The target is a STAS/SEC14 domain-containing protein from Hymenobacter, and the binder is a 90-residue miniprotein. All structures and binding outcomes here are computed, and none has been measured.

Target sequence: MAFSPQHTRLYFENAVGRLLEVAAPFNCAIVQYKPGKRNFEEMQAFLTHTRQLLVSRNWYKILNDQRDMTAFSEQERQWIAEHWLNASPKGTPLHHVAVLLSHDVFARLSMNLIINEARELGLVYRLFEEEASATAWLQQLR

Starting design: SLSDYREIIEVYEDEDGNLAMRVTYKSEDDDSYIVIEAGKDGITITSNDAELLAEVLERILEIFGNRVKVEVYEDGDNITVILKFLNSGQ

The predicted pose of the binder on its target:
Amino acid sequence: MAFSPQHTRLYFENAVGRLLEVAAPFNCAIVQYKPGKRNFEEMQAFLTHTRQLLVSRNWYKILNDQRDMTAFSEQERQWIAEHWLNASPKGTPLHHVAVLLSHDVFARLSMNLIINEARELGLVYRLFEEEASATAWLQQLR
Amino acid sequence: SLSDYREIIEVYEDEDGNLAMRVTYKSEDDDSYIVIEAGKDGITITSNDAELLAEVLERILEIFGNRVKVEVYEDGDNITVILKFLNSGQ
């Protein structure tokens, strides 16, 4: 039940990851982290492009594929909390994020804090071990 | 290295609906273990193996940095480290 490659288009890519778009009827951004240590400015660019995609398309569904992701640094975590989580404009759809859990326990721990902060802001984050379950959940959203 | 340990991961919601995680590593060769519990207010690490605890704590501090208050407790062979998250209003 993964999204079809024929309906998936690369929107942006750098050393941090790949940002893919899945057009109608799914209207979903796919965020795929690459392995390895990240450059902070490239991380900011990656997430800024993700926000730009979601805003330009008025989309709210995100498949956040963290399976190969290394743990967030303190600097990355602080930036995400201050600039990513708090950047949701008023009147836009509430983001729904399916997180494909990292294979690295420390990456899972670093994401746990971000998810709790996101939930305090009213954002919807759910955790999944398998891609099929994550995509099924996103496809059930209106 | 934790790759030589049996891993058990439990993800749950606490009484207030916050995401919490408990990760248990147990050695297959001796009685060495470590438990990492992450929740809304902090992280608790419990181990009977001081060298393993120090290694894990170093990795966790790289993630959470200087914005934690660290408390250390001993109970018999077990060492517990509690990392409490510091918010700007605290």

The starting binder meets a mostly helical surface with both its sheet and its first helix. From the sheet, L19 lies against target N112, I115 and L127, M21 against target R108, V23 and Y25 against target V105, and I36 against target L109, while E13 forms a salt bridge with target R119. Helix residues V56, R59, I60 and I63 gather around target F106, joined by L2 from a loop. Binder F64 and F85 cover target L113.

Problem: What does A20V, in the binder's second strand, do to the starting design?

Solution: It is predicted to be tolerated. Alanine only grazes target N112, and valine makes no lasting contact, although binder A38 gains a backbone hydrogen bond to that asparagine. The starting design stays.

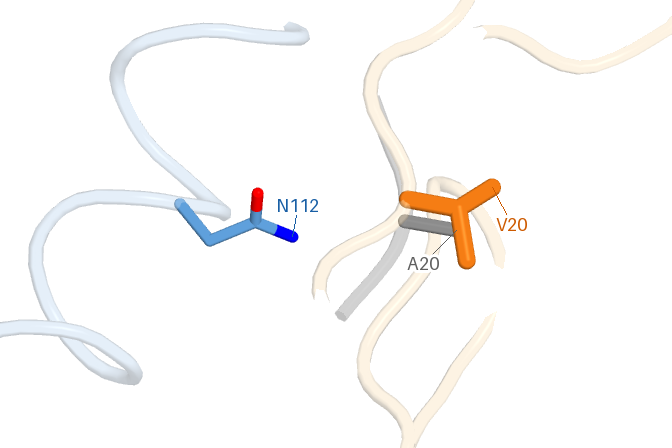
A20V beside target N112, with the old side chain gray, the new one orange and target residues blue. Only one of the repeated predictions is pictured each time, with dashes for its possible hydrogen bonds; only those that persist from model to model count as bonds in the text.

Problem: How does I63N, in the first helix, fare?

Solution: Predicted affinity is lower, and the variant is dropped. Isoleucine touches target A71, F106 and S110 and shares a backbone hydrogen bond with target E74. Asparagine has only a backbone hydrogen bond to target R77. A small polar side chain probably cannot replace the lost nonpolar packing.

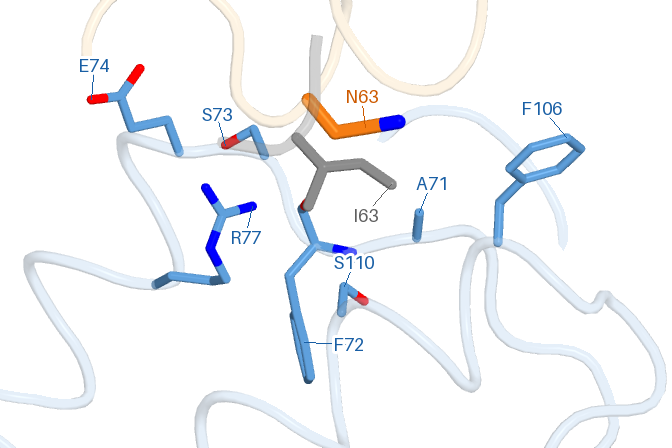
I63N among target A71, E74, R77, F106 and S110.

Problem: What follows from M21F/R59H, in the second strand and first helix?

Solution: The modelled interface deteriorates, so neither is kept. Phenylalanine extends methionine's contact with target R108 to L109 and N112, histidine stays against target F106, and binder I36 reaches target V105. The added contacts do not explain the decline, and either substitution could be responsible.

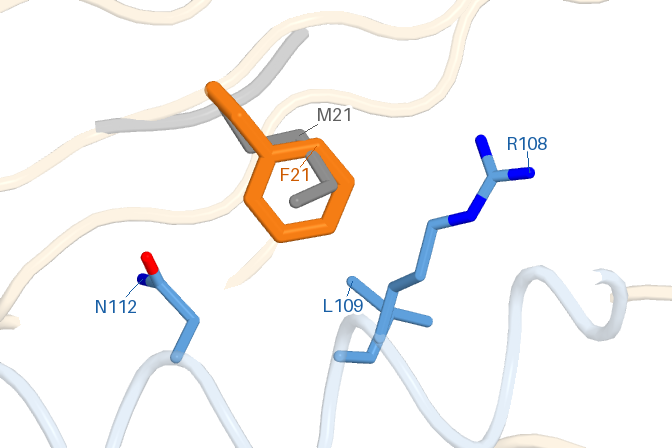
M21F with target R108, L109 and N112.

Problem: How does the loop substitution K40L compare with the starting design?

Solution: It is expected to hurt and is set aside. Lysine and leucine both merely skim target N116 and E120, so the contacts give no clear reason.

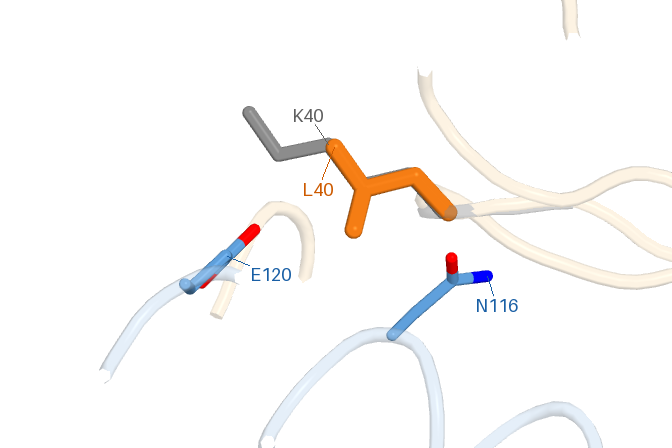
K40L near target N116 and E120.

Problem: What happens with F85L, in the sixth strand?

Solution: Predicted affinity is about the same, and phenylalanine stays. Its ring rests on target L113, which the smaller leucine scarcely reaches. This contact appears to contribute little.

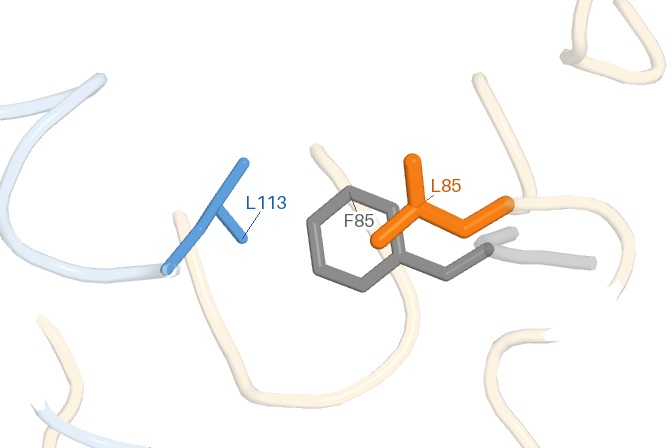
F85L next to target L113.

Problem: What is the effect of M21L/V56A/I60P, spanning the second strand and first helix?

Solution: The combination is predicted to be severely damaging and is discarded. Leucine keeps the contact with target R108 and adds L109, and binder R59 gains a salt bridge to target D104. Around target F106, however, A56 is barely in reach and binder I63 loses contact, though P60 still touches the ring. Thinner packing and a proline that disturbs the helix are plausible causes, but they are not tested separately.

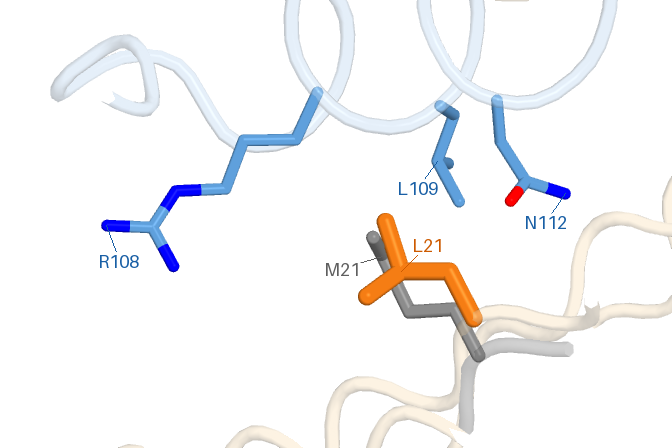
M21L with target R108, L109 and N112.

Problem: How does V11T, in the first strand, affect the design?

Solution: It is expected to help, and this variant becomes the best design so far. Valine just brushes target L127, threonine has no persistent contact, and binder Y25 loses its packing against target V105. These changes do not explain the gain. A polar side chain that suits a strand may simply be more comfortable at the edge of the interface.

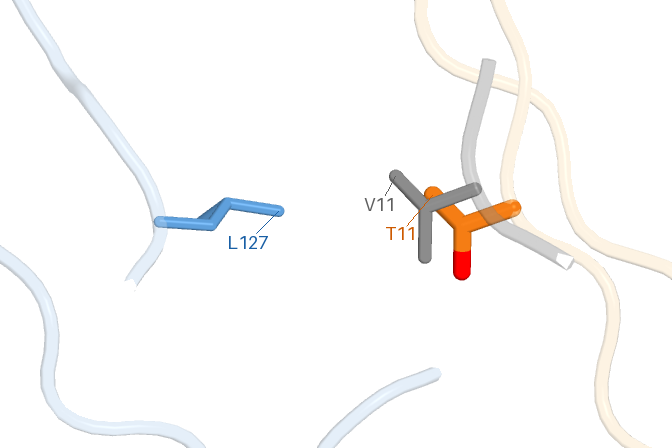
V11T near target L127.

Problem: With T11 in place, what comes of E62D/F64W in the first helix?

Solution: Predicted affinity falls, and the pair is rejected. Aspartate loses the backbone hydrogen bond between binder E62 and target E74. Phenylalanine lies against target R77 and L113, whereas tryptophan lies against E74 and S110 and hydrogen-bonds to the backbone of target F72. Binder F85 gains contact with target E74, but I63 loses both its bond to that residue and its contact with target S110. The larger ring may displace its neighbours, although D62 could share the blame.

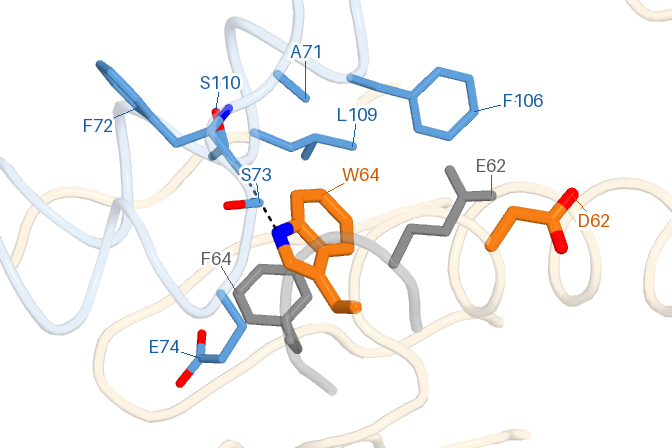
F64W and E62D with target F72, E74, S110 and nearby residues.

Problem: What results from R59L/I63V in the first helix together with F85Y in the sixth strand?

Solution: The set is expected to hurt and is not retained. L59 still meets target F106, and Y85 still meets target L113. Valine keeps target A71 and S110 but loses F106, and its backbone bonds to target R77 instead of E74. The shorter reach at position 63 is a reasonable suspect, though unproven.

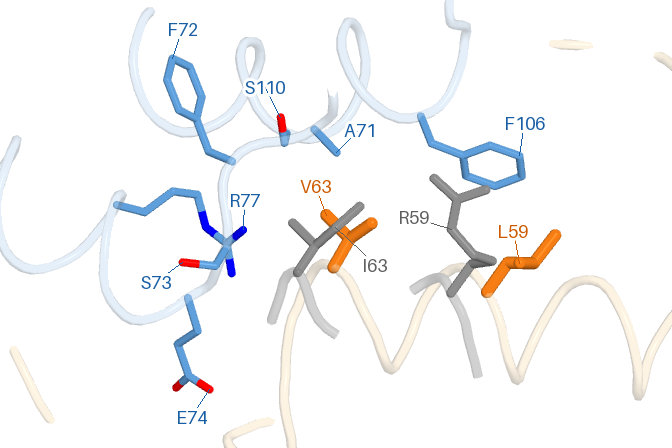
I63V and R59L with target A71, E74, R77, F106 and S110.

Problem: How does N18T/I63W, in the second strand and first helix, turn out?

Solution: The modelled interface deteriorates, leaving the V11T design ahead. Position 18 hardly meets target N116 with either side chain. Tryptophan retains isoleucine's packing partners and adds target L109, but the backbone bond to target E74 disappears and binder F64 leaves target R77. The extra bulk may disturb how the helix sits.

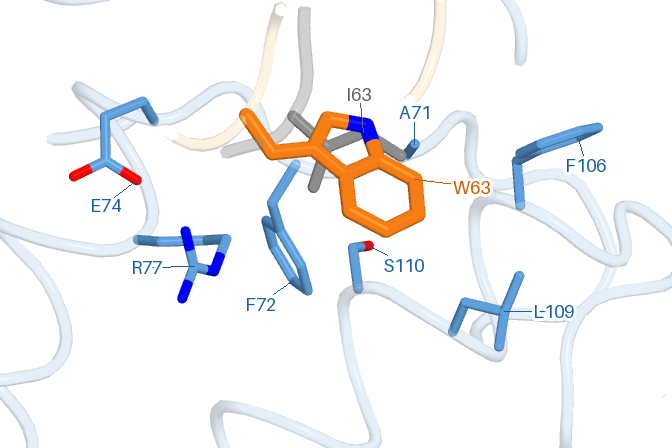
I63W among target A71, E74, R77, F106, L109 and S110.

Problem: What does E13D/R67A, in the first strand and first helix, bring?

Solution: The pair is predicted to be advantageous and joins T11 in the best design so far. The shorter aspartate preserves the salt bridge to target R119. Alanine gives up arginine's packing and salt bridge with target E74, only grazing E74 and R77. The contacts do not account for the gain, nor can it be assigned to either substitution.

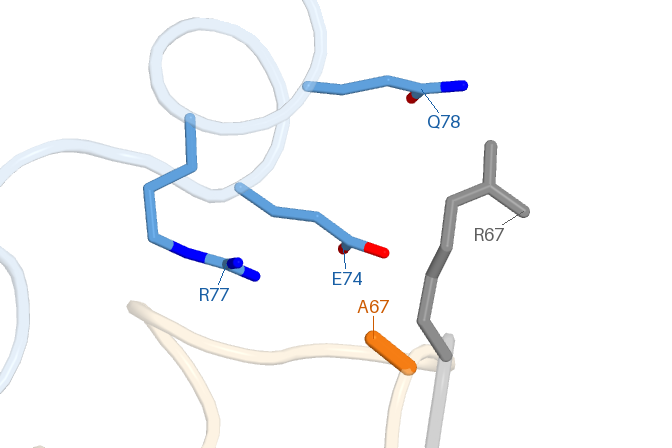
R67A near target E74, R77 and Q78.

Problem: On this new background, what is the result of G39A/K40I, in the third strand and the following loop?

Solution: Predicted affinity barely moves, and neither is adopted. Alanine loses glycine's faint contact with target N112 and N116. Binder K40, which now forms a salt bridge with target E120, gives way to an isoleucine resting against target N116. One interaction may compensate for the other.

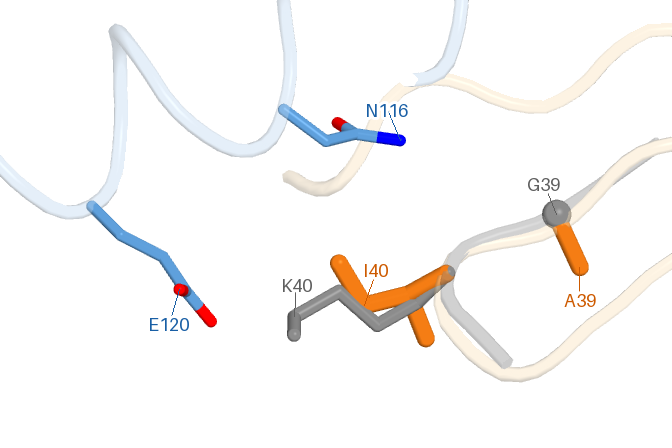
K40I and G39A near target N116 and E120.

Problem: What happens when the second and third strands receive L19M/Y25F/I36L?

Solution: The set is predicted to be tolerated, with no advantage that would carry it forward. Methionine keeps leucine's contacts and adds a backbone hydrogen bond to target N112. F25 sits more closely against target V105, while L36 draws back from target L109. Binder I9 and T11 gain contacts with target R108, and T11 also with L101, but K40 loses its bridge to target E120. Gains and losses seem to balance.

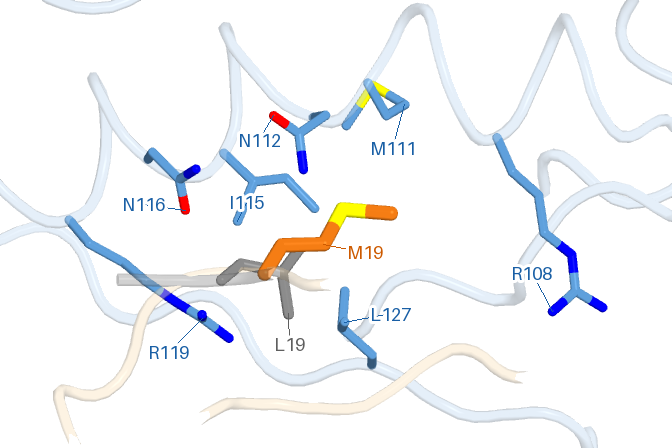
L19M with target N112, I115, N116, L127 and their neighbours.

Problem: What does I60V do in the first helix?

Solution: The modelled interface is about as good as before, and isoleucine stays. Here it touches target F106 and L109, while valine reaches only F106. A slightly smaller nonpolar side chain appears sufficient.

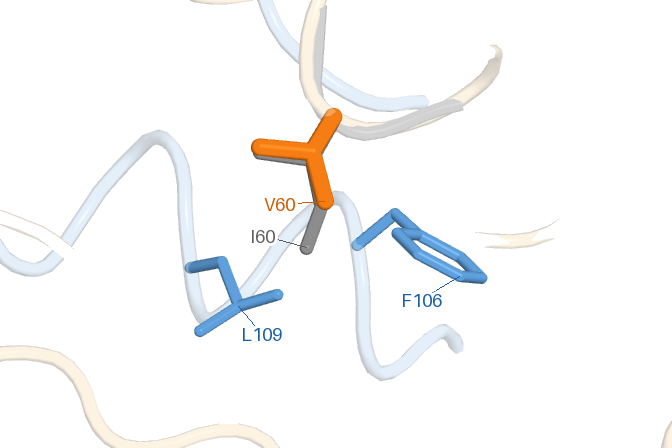
I60V with target F106 and L109.

Problem: How does the same helix respond to E62A/I63R?

Solution: Predicted affinity is far lower, and the variant is dropped. Alanine loses glutamate's marginal contact with target S73 and E74. Arginine retains target A71 and the backbone bond to R77, but loses F106, S110 and the bond to E74. Binder L2 and V56 also leave target F106, and N66 loses its backbone bond to target E74. A long, charged side chain probably fits this largely nonpolar patch poorly.

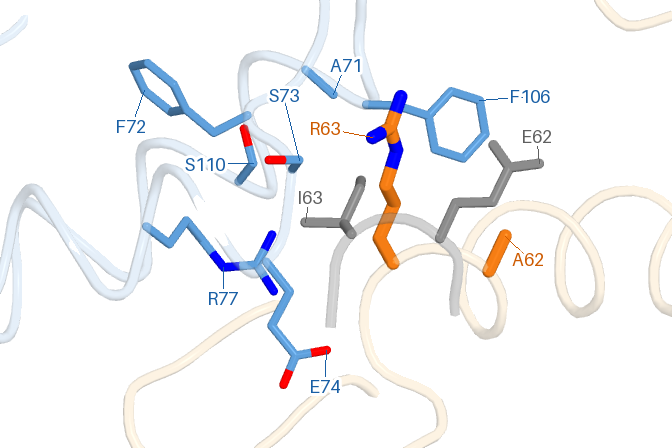
I63R and E62A with target A71, E74, R77, F106 and S110.

Problem: What is the outcome of I60K/G65K, also in the first helix?

Solution: The pair is expected to hurt badly and is discarded. K60 touches target F106 but not L109, and K65 loses glycine's slight contact with target E74. Binder I36 reaches target F106 as R59 leaves it, and N66 loses its bond to target E74. Since valine also gives up L109 without penalty, a partly buried charge at position 60 is a likelier cause, though K65 may contribute.

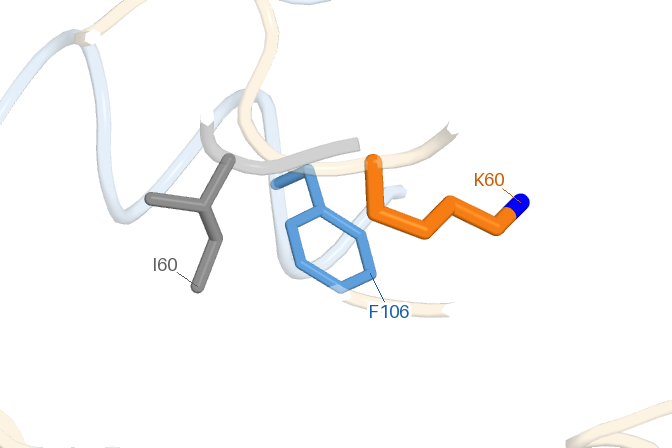
I60K beside target F106, with the old binder laid onto the new pose.

Problem: What does I9L/M21Q/V23S, across the first two strands, produce?

Solution: The modelled interface improves, and all three are kept. L9 settles against target R108, which isoleucine only skirted. Methionine lay against target R108 and L109, whereas glutamine lies against R108 and N112 and hydrogen-bonds to the R108 backbone and to N112. Serine trades valine's contact with target V105 for a hydrogen bond to R108.

Elsewhere, binder E7 gains a salt bridge to target R108, T11 meets target L127, and the G17 backbone bonds to target R119. These gains seem to outweigh the loss of binder I63's contact with target S110 and of the backbone bonds from I63 and N66 to target E74. Polar partners plausibly suit the arginine and asparagine here, but no single substitution can take the credit.

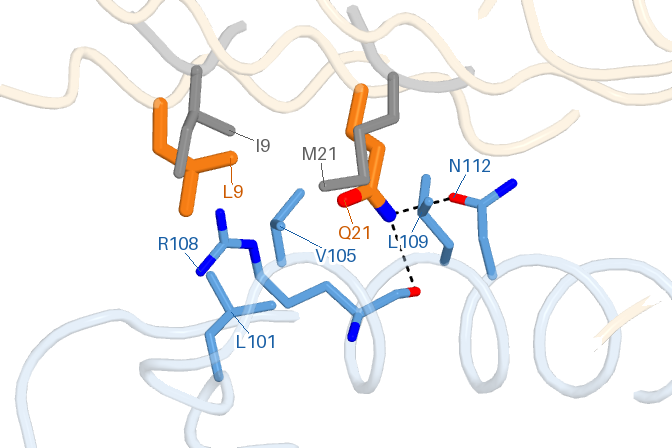
M21Q and I9L with target L101, V105, R108, L109 and N112.

The best design overall carries I9L/V11T/E13D/M21Q/V23S/R67A. Its interface is confidently modelled, and its predicted affinity is far higher than that of the starting design.

Final design: SLSDYREILETYDDEDGNLAQRSTYKSEDDDSYIVIEAGKDGITITSNDAELLAEVLERILEIFGNAVKVEVYEDGDNITVILKFLNSGQ

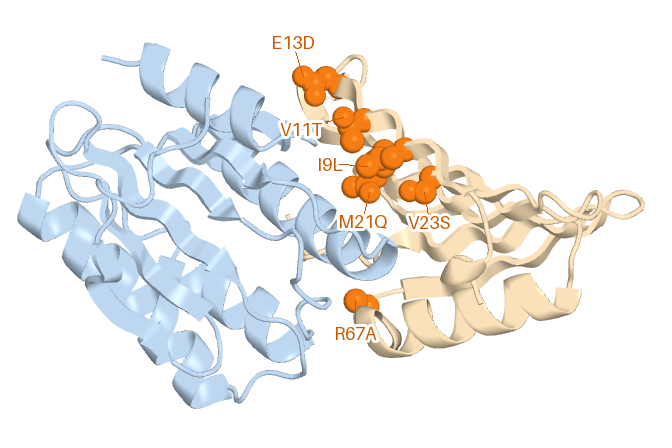
The final complex, with the target pale blue, the binder pale orange and the side chains that differ from the start as orange spheres.

For this target, the predictions favor a binder with a nonpolar patch beside a polar one. The nonpolar patch surrounds target F106 and L109, using binder L2, I36, V56, I60 and I63, with F64 extending to target L113. Position 63 appears the most demanding, as every variant that replaces its isoleucine fares worse, while position 60 accepts valine and position 85 accepts leucine. Variants with a charge at 60 or 63, proline at 60, or tryptophan at 63 or 64 are all disfavored, although each carries other substitutions too.

On the sheet, the predictions favor acidic and hydrogen-bonding side chains facing the target's polar groups: binder E7, Q21 and S23 around target R108 and N112, and D13 opposite target R119. Leucine at 9 lies along target R108, leucine or methionine at 19 covers target I115 and L127, and threonine is preferred to valine at 11. Leucine at 40 is disfavored relative to lysine, and the salt bridge from position 67 to target E74 appears dispensable.